Binder variants against an HTH hxlR-type domain-containing protein

Target, an HTH hxlR-type domain-containing protein: MDHQRGFQQGEHQGECKAELALKVIQGRWSVLILRELVDGIQRFSDLQRALEGVSQKVLTAQLRDLEADGVVHRTIHPEVPPRVDYALTDLGIELLPVLDGLHAWGERQADFNAASR

Starting minibinder: LAGMIEGSPEWERELAKLIAELRRKIRAIKPDLYMAFRAYMKGNGASDERVDADFERMFSGIERSIPWAVRRRLRKRVREANQ

A model of the two together, with the target as the first chain:
Amino acid sequence: MDHQRGFQQGEHQGECKAELALKVIQGRWSVLILRELVDGIQRFSDLQRALEGVSQKVLTAQLRDLEADGVVHRTIHPEVPPRVDYALTDLGIELLPVLDGLHAWGERQADFNAASR
Amino acid sequence: LAGMIEGSPEWERELAKLIAELRRKIRAIKPDLYMAFRAYMKGNGASDERVDADFERMFSGIERSIPWAVRRRLRKRVREANQ
């Protein structure tokens, strides 16, 4: 078995990579979150309002995964109370067309859709 | 970017430039994306012919999404520059 298969190496985390796209699309809300953020900076409550049906716990987990992947950037403004803003990174913007294409193809293909759930 | 009006000739020219730039970047990763897609499809029993056909259809979909993503990004940048 060759461990050289697959994109396990993370040396260039700042670039759009196929493995990253495949990881990110597995998140139920990832594409919708990125689409909401492409228009500008959003607060958590704005995202939750726009993403009908997402719970606070699920949205928090999804945003943390996207931040860890380098796709979303979180900024905490030291106000009272603190304001937390989310925005796409450059990587996130570059990744979105790839995610859209994978998502649309998967919706048209039963086998691919089953793998995307 | 300050003062640019969506739909103006300047805006359309900038939009076209940004679309071309992103298309070049996405085309640069196309081989890596193909290899990941192929690994997934072959793991599910797909023939080489099906992998190639489905990849090209899927990649055409990726390229179709580029203008939409870039338009929204340009709209955001112009809005921020006008603030």

Every structure and outcome here is a computed prediction, not a laboratory measurement.

Step 1. Q: What do I29L, I66M and W68Y do to the starting binder? A: It is predicted to bind far worse. Binder Ile29, Ile66 and Trp68 originally rest against target Cys16, Pro97 and Leu96, respectively. The replacements are chemically similar, yet the variant cannot be placed reliably on the target, and no single change can be blamed.

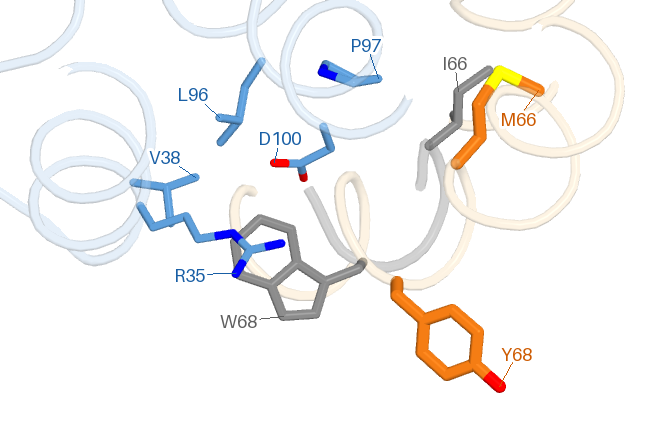
W68Y and I66M overlaid on the earlier pose near target Leu96 and Pro97, with old side chains gray, new ones orange and target residues blue. Throughout, dashed lines are the polar contacts of just the one model drawn; the text goes by what most predictions agree on, which may be fewer bonds.

Step 2. Q: How does K25R fare? A: Much worse binding is predicted, with no dependable pose. Binder Lys25 forms a salt bridge with target Glu94. Arginine keeps the charge, so its larger tip may fit poorly, but the contacts do not explain the loss.

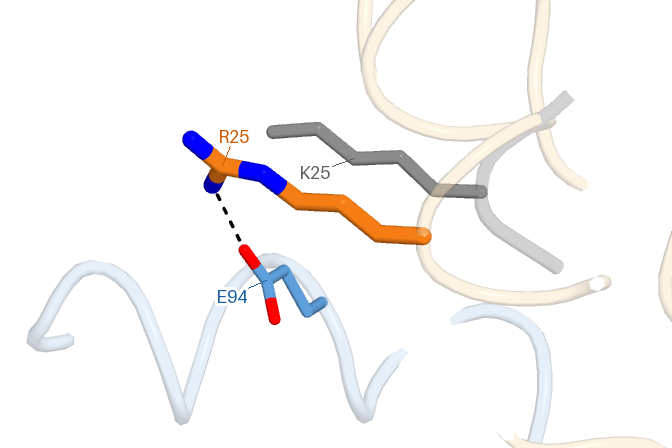
K25R beside target Glu94.

Step 3. Q: What follows from R57F? A: The variant is predicted to bind better and becomes the parent sequence. Binder Arg57 has no lasting contact, whereas Phe57 lies against target Trp105 and Arg108. An aromatic ring probably suits this patch better than another positive charge. Binder Asp54 and Ser65 also gain hydrogen bonds to target Trp105 and Asp100, respectively, while binder Ile29 leaves target Cys16.

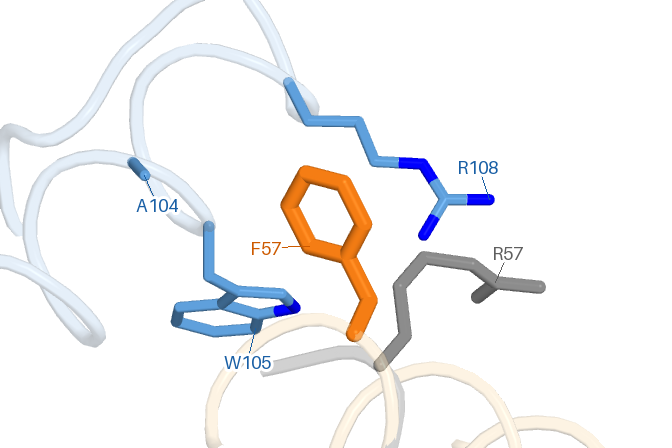
R57F near target Ala104, Trp105 and Arg108.

Step 4. Q: What about F57D with I62L? A: Predicted binding is far worse, and the binder's placement becomes uncertain. Aspartate removes the ring that meets target Trp105 and Arg108, while leucine reshapes a side chain touching target Pro97 and Val98. Either could spoil the packing.

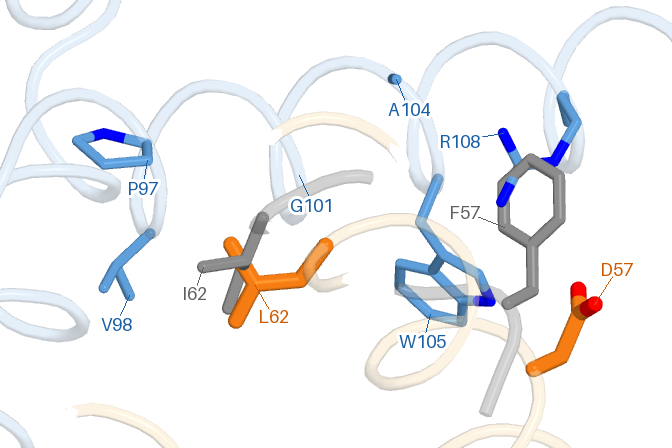
I62L and F57D near target Pro97, Val98, Trp105 and Arg108.

Step 5. Q: How do I26T, F37Q and D54E compare with the parent sequence? A: This combination is expected to bind much worse and yields no reliable complex. In the parent sequence, Ile26 covers target Pro97 and Val98, while binder Phe37 and Asp54 meet target Trp105. Making two hydrophobic residues polar may weaken packing, and the longer glutamate may misplace a hydrogen bond.

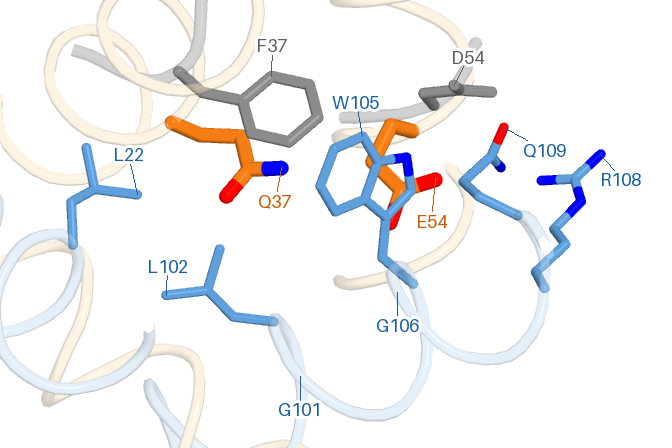
D54E and F37Q overlaid on the earlier pose near target Trp105 and Arg108.

Step 6. Q: What is the effect of L22E and L33G? A: The prediction is far worse binding, without a trustworthy pose. Binder Leu22 lies against target Glu94, which a glutamate might repel. Glycine removes the side chain with which binder Leu33 reaches target Ala18 and Val98, and may also loosen the first helix.

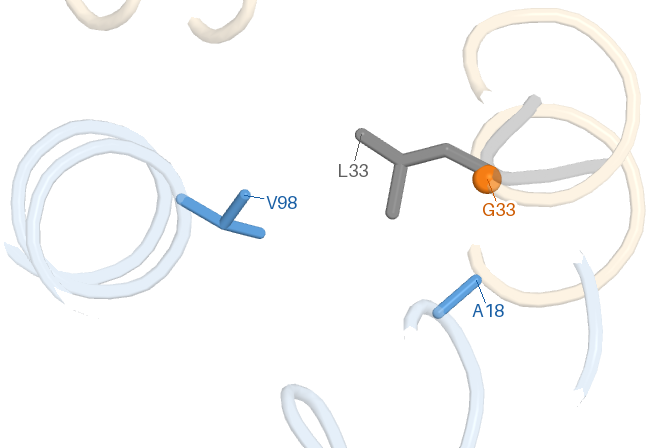
L33G overlaid on the earlier pose near target Ala18 and Val98.

Step 7. Q: What happens with W68R and V70M? A: Better binding is predicted, and both changes enter the parent sequence. Binder Trp68 lies against target Arg35, Val38 and Leu96; Arg68 instead forms a salt bridge with target Asp100. Binder Met70 grazes target Ile93 and Glu94, where valine has no steady contact. The pose shifts, bringing binder Phe57 onto target Ala104 and letting binder Arg72 hydrogen-bond to the backbone of target Val38. The new charge pair plausibly helps, but neither change is tested alone.

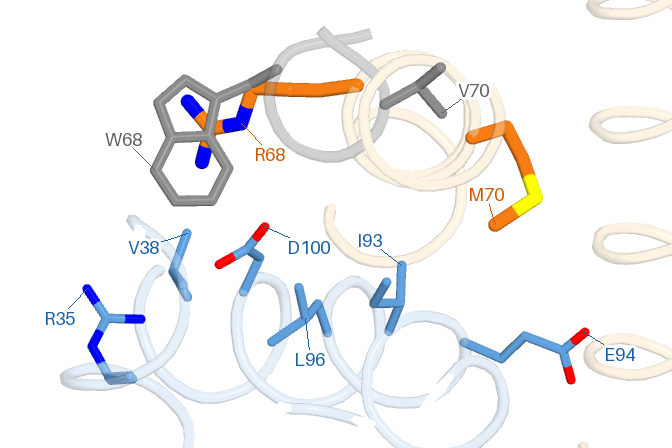
W68R and V70M near target Ile93, Glu94, Leu96 and Asp100.

Step 8. Q: How do D32A and A69L fare? A: The binder is predicted to bind far worse. Binder Ala32 only brushes target Ala18, which Asp32 rests against. Binder Leu69 adds target Leu96 to alanine's contact with target Pro97, but the pose moves and several other contacts break. The extra bulk may wedge the helices apart.

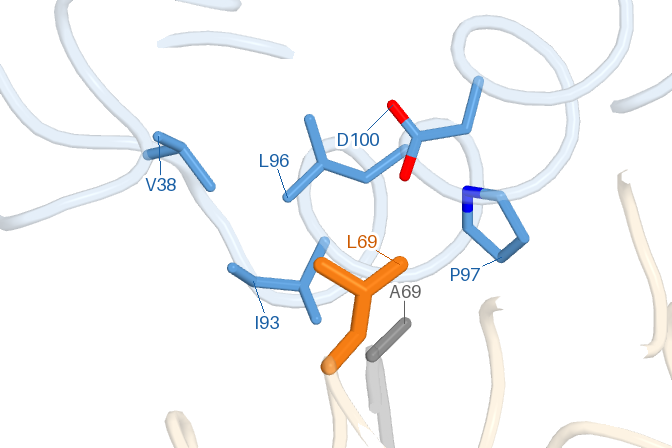
A69L near target Ile93, Leu96 and Pro97.

Step 9. Q: What do R24M and L33K do? A: Computed binding is much worse, with no clear docking position. Binder Arg24 has no steady partner, while binder Leu33 lightly touches target Ala21, Leu22 and Ile25. A charge beside that hydrophobic patch is a plausible cause, though R24M cannot be excluded.

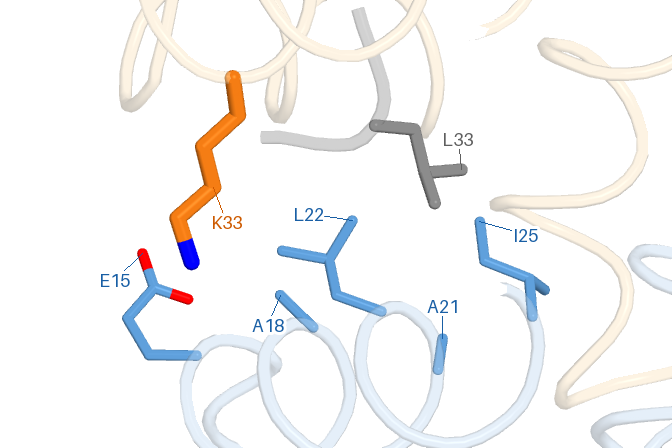
L33K overlaid on the earlier pose near target Ala21, Leu22 and Ile25.

Step 10. Q: What comes of I29Y, A53D and A69M? A: This variant is predicted to bind worse. Binder Tyr29 keeps target Lys17 but trades target Ala18 for Val98, and binder Asp53 loses alanine's faint contact with target Arg108. Binder Met69 reaches target Val38 and Leu96 as well as Pro97. The pose shifts and binder Arg72 loses its hydrogen bond, again suggesting, without proving, that bulk at binder position 69 is disruptive.

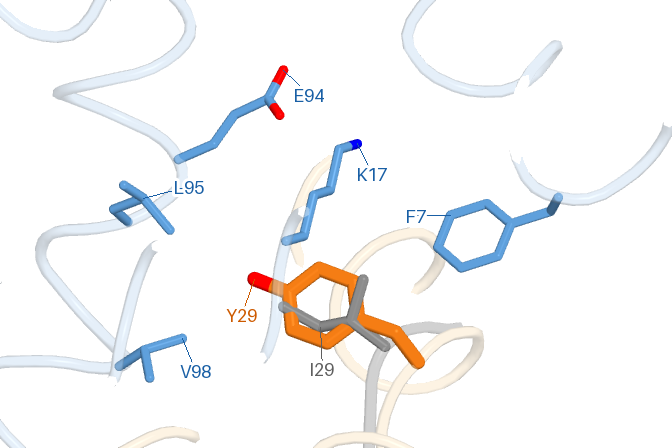
I29Y near target Lys17 and Val98, with the old binder overlaid on the new pose.

Step 11. Q: What about M70V with R73N? A: Worse binding is expected. Binder Val70 gives up methionine's light contacts, and binder Asn73 touches target Ile93 in place of arginine's salt bridges to target Asp90 and Glu94. The bridge from binder Asp54 to target Arg108 also goes. Either change could be responsible.

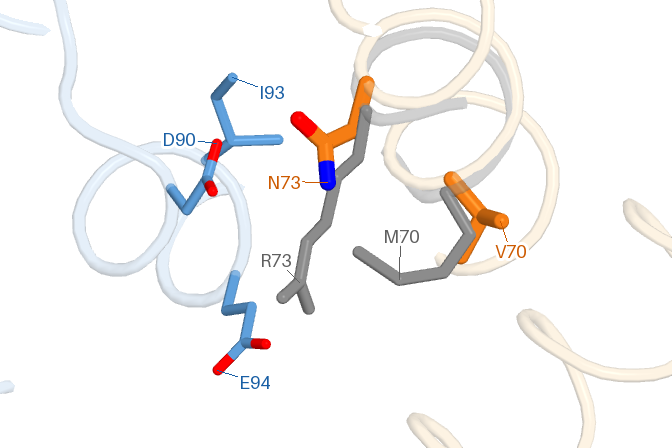
R73N and M70V near target Asp90, Ile93 and Glu94.

Step 12. Q: How does the binder respond to A36V and D54W? A: It is predicted to bind far worse, and no convincing pose emerges. Binder Ala36 sits against target Leu22, while binder Asp54 hydrogen-bonds to target Trp105 and pairs with target Arg108. Both replacements may crowd these sites, and tryptophan lacks aspartate's carboxylate.

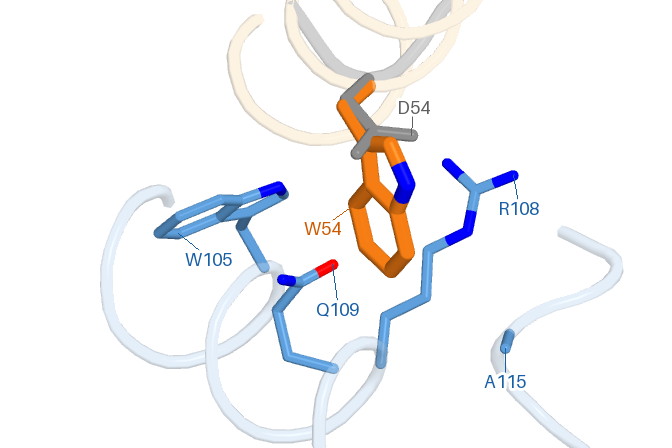
D54W overlaid on the earlier pose near target Trp105, Arg108 and Gln109.

Step 13. Q: What does D54L do alone? A: Modelled binding is far worse. Binder Leu54 still touches target Trp105, but can neither hydrogen-bond to it nor form the salt bridge with target Arg108. Other contacts vanish too, including the hydrogen bond from binder Arg50 to target Gln109. Packing apparently cannot replace aspartate's polar interactions.

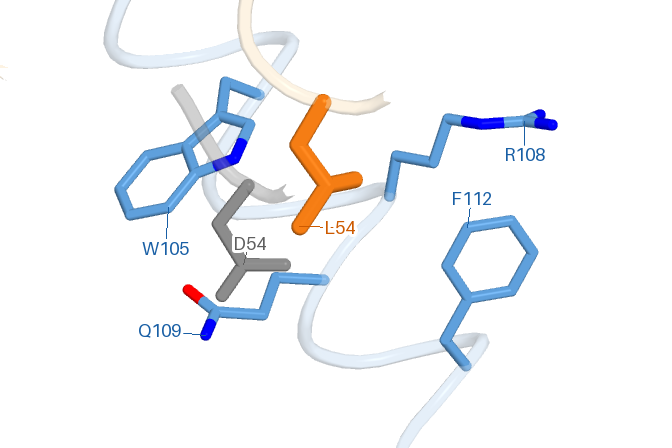
D54L near target Trp105, Arg108 and Gln109.

Step 14. Q: What is the effect of D32E? A: Predicted binding is about the same, and the parent sequence keeps Asp32. Either acid rests against target Ala18. Binder Asp54 loses its salt bridge to target Arg108, which suggests that this bridge alone is not decisive.

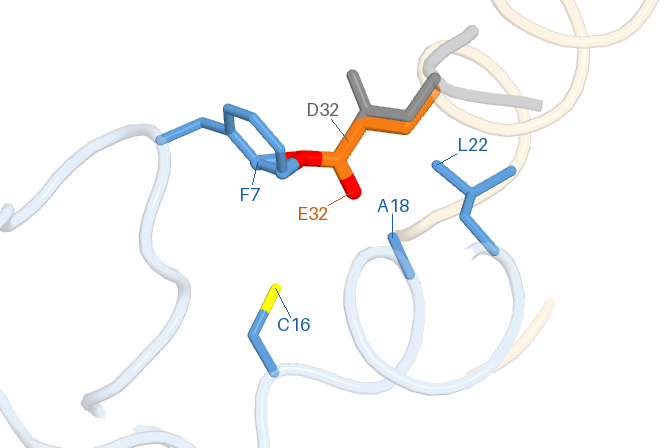
D32E near target Cys16, Ala18 and Leu22.

Step 15. Q: How does F37Y fare? A: The variant is predicted to bind much worse. Binder Tyr37 keeps phenylalanine's contact with target Trp105 and adds a hydrogen bond to it, but binder Asp54 loses its own. The hydroxyl may displace a more valuable partner, which fits step 13.

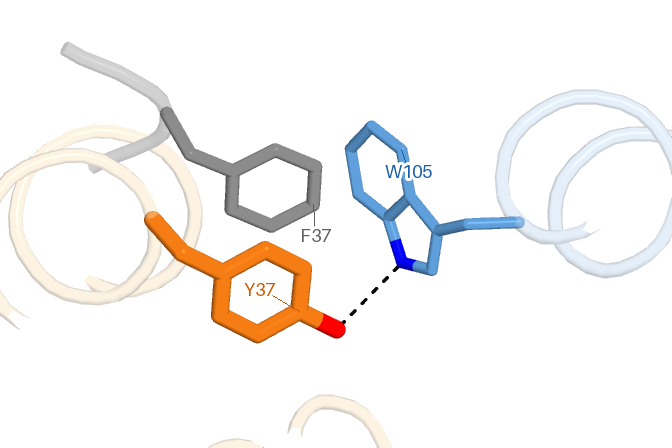
F37Y beside target Trp105.

Step 16. Q: What happens with I26F, F57W and R73L? A: Together they are predicted to make the design bind better, and all three are kept. Binder Phe26 covers target Pro97 and Val98, whereas isoleucine only skims the proline. Binder Trp57 gives up packing against target Trp105, keeps target Ala104 and Arg108, and hydrogen-bonds to that alanine's backbone. Binder Leu73 lies against target Asp90 and Ile93 without arginine's salt bridges, while binder Arg77 now pairs with that aspartate. Fuller packing may explain the gain, but the credit cannot be divided.

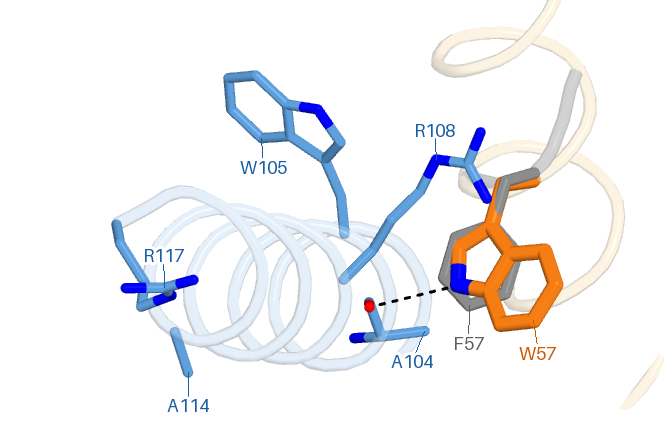
F57W near target Ala104, Trp105 and Arg108.

The best design carries I26F, R57W, W68R, V70M and R73L. Its interface is modelled with confidence, and it is predicted to bind far better than the start.

Final sequence: LAGMIEGSPEWERELAKLIAELRRKFRAIKPDLYMAFRAYMKGNGASDERVDADFEWMFSGIERSIPRAMRRLLRKRVREANQ

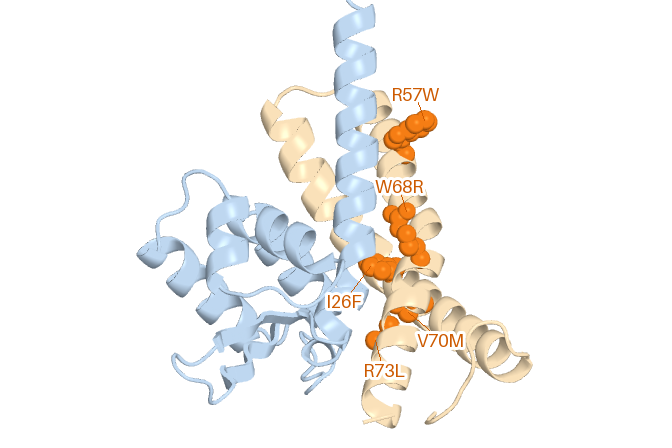
The whole final complex, with the target pale blue, the binder pale orange and side chains that differ from the start as orange spheres.

The predictions favor a binder that covers the target helix from Ile93 to Arg108 with hydrophobic side chains. Binder Phe26, Ile62, Ile66 and a small Ala69 surround target Pro97. Binder Phe37, Tyr40, Met41 and Met58 meet target Trp105, with an aromatic residue at binder position 57 beside target Ala104 and Arg108. Polar partners complete the interface: binder Asp54 for target Trp105, binder Lys25 for target Glu94, binder Ser65 and Arg68 for target Asp100, and binder Lys76 and Arg77 for target Asp90.

Single changes give the clearest support for the binder's Lys25, Phe37, Asp54 and a ring at 57, and warn against even the conservative K25R and F37Y. Less certainly, because these changes come in groups, the predictions favor avoiding bulk at binder position 69, polar residues at 22 and 26, and glycine or lysine at 33.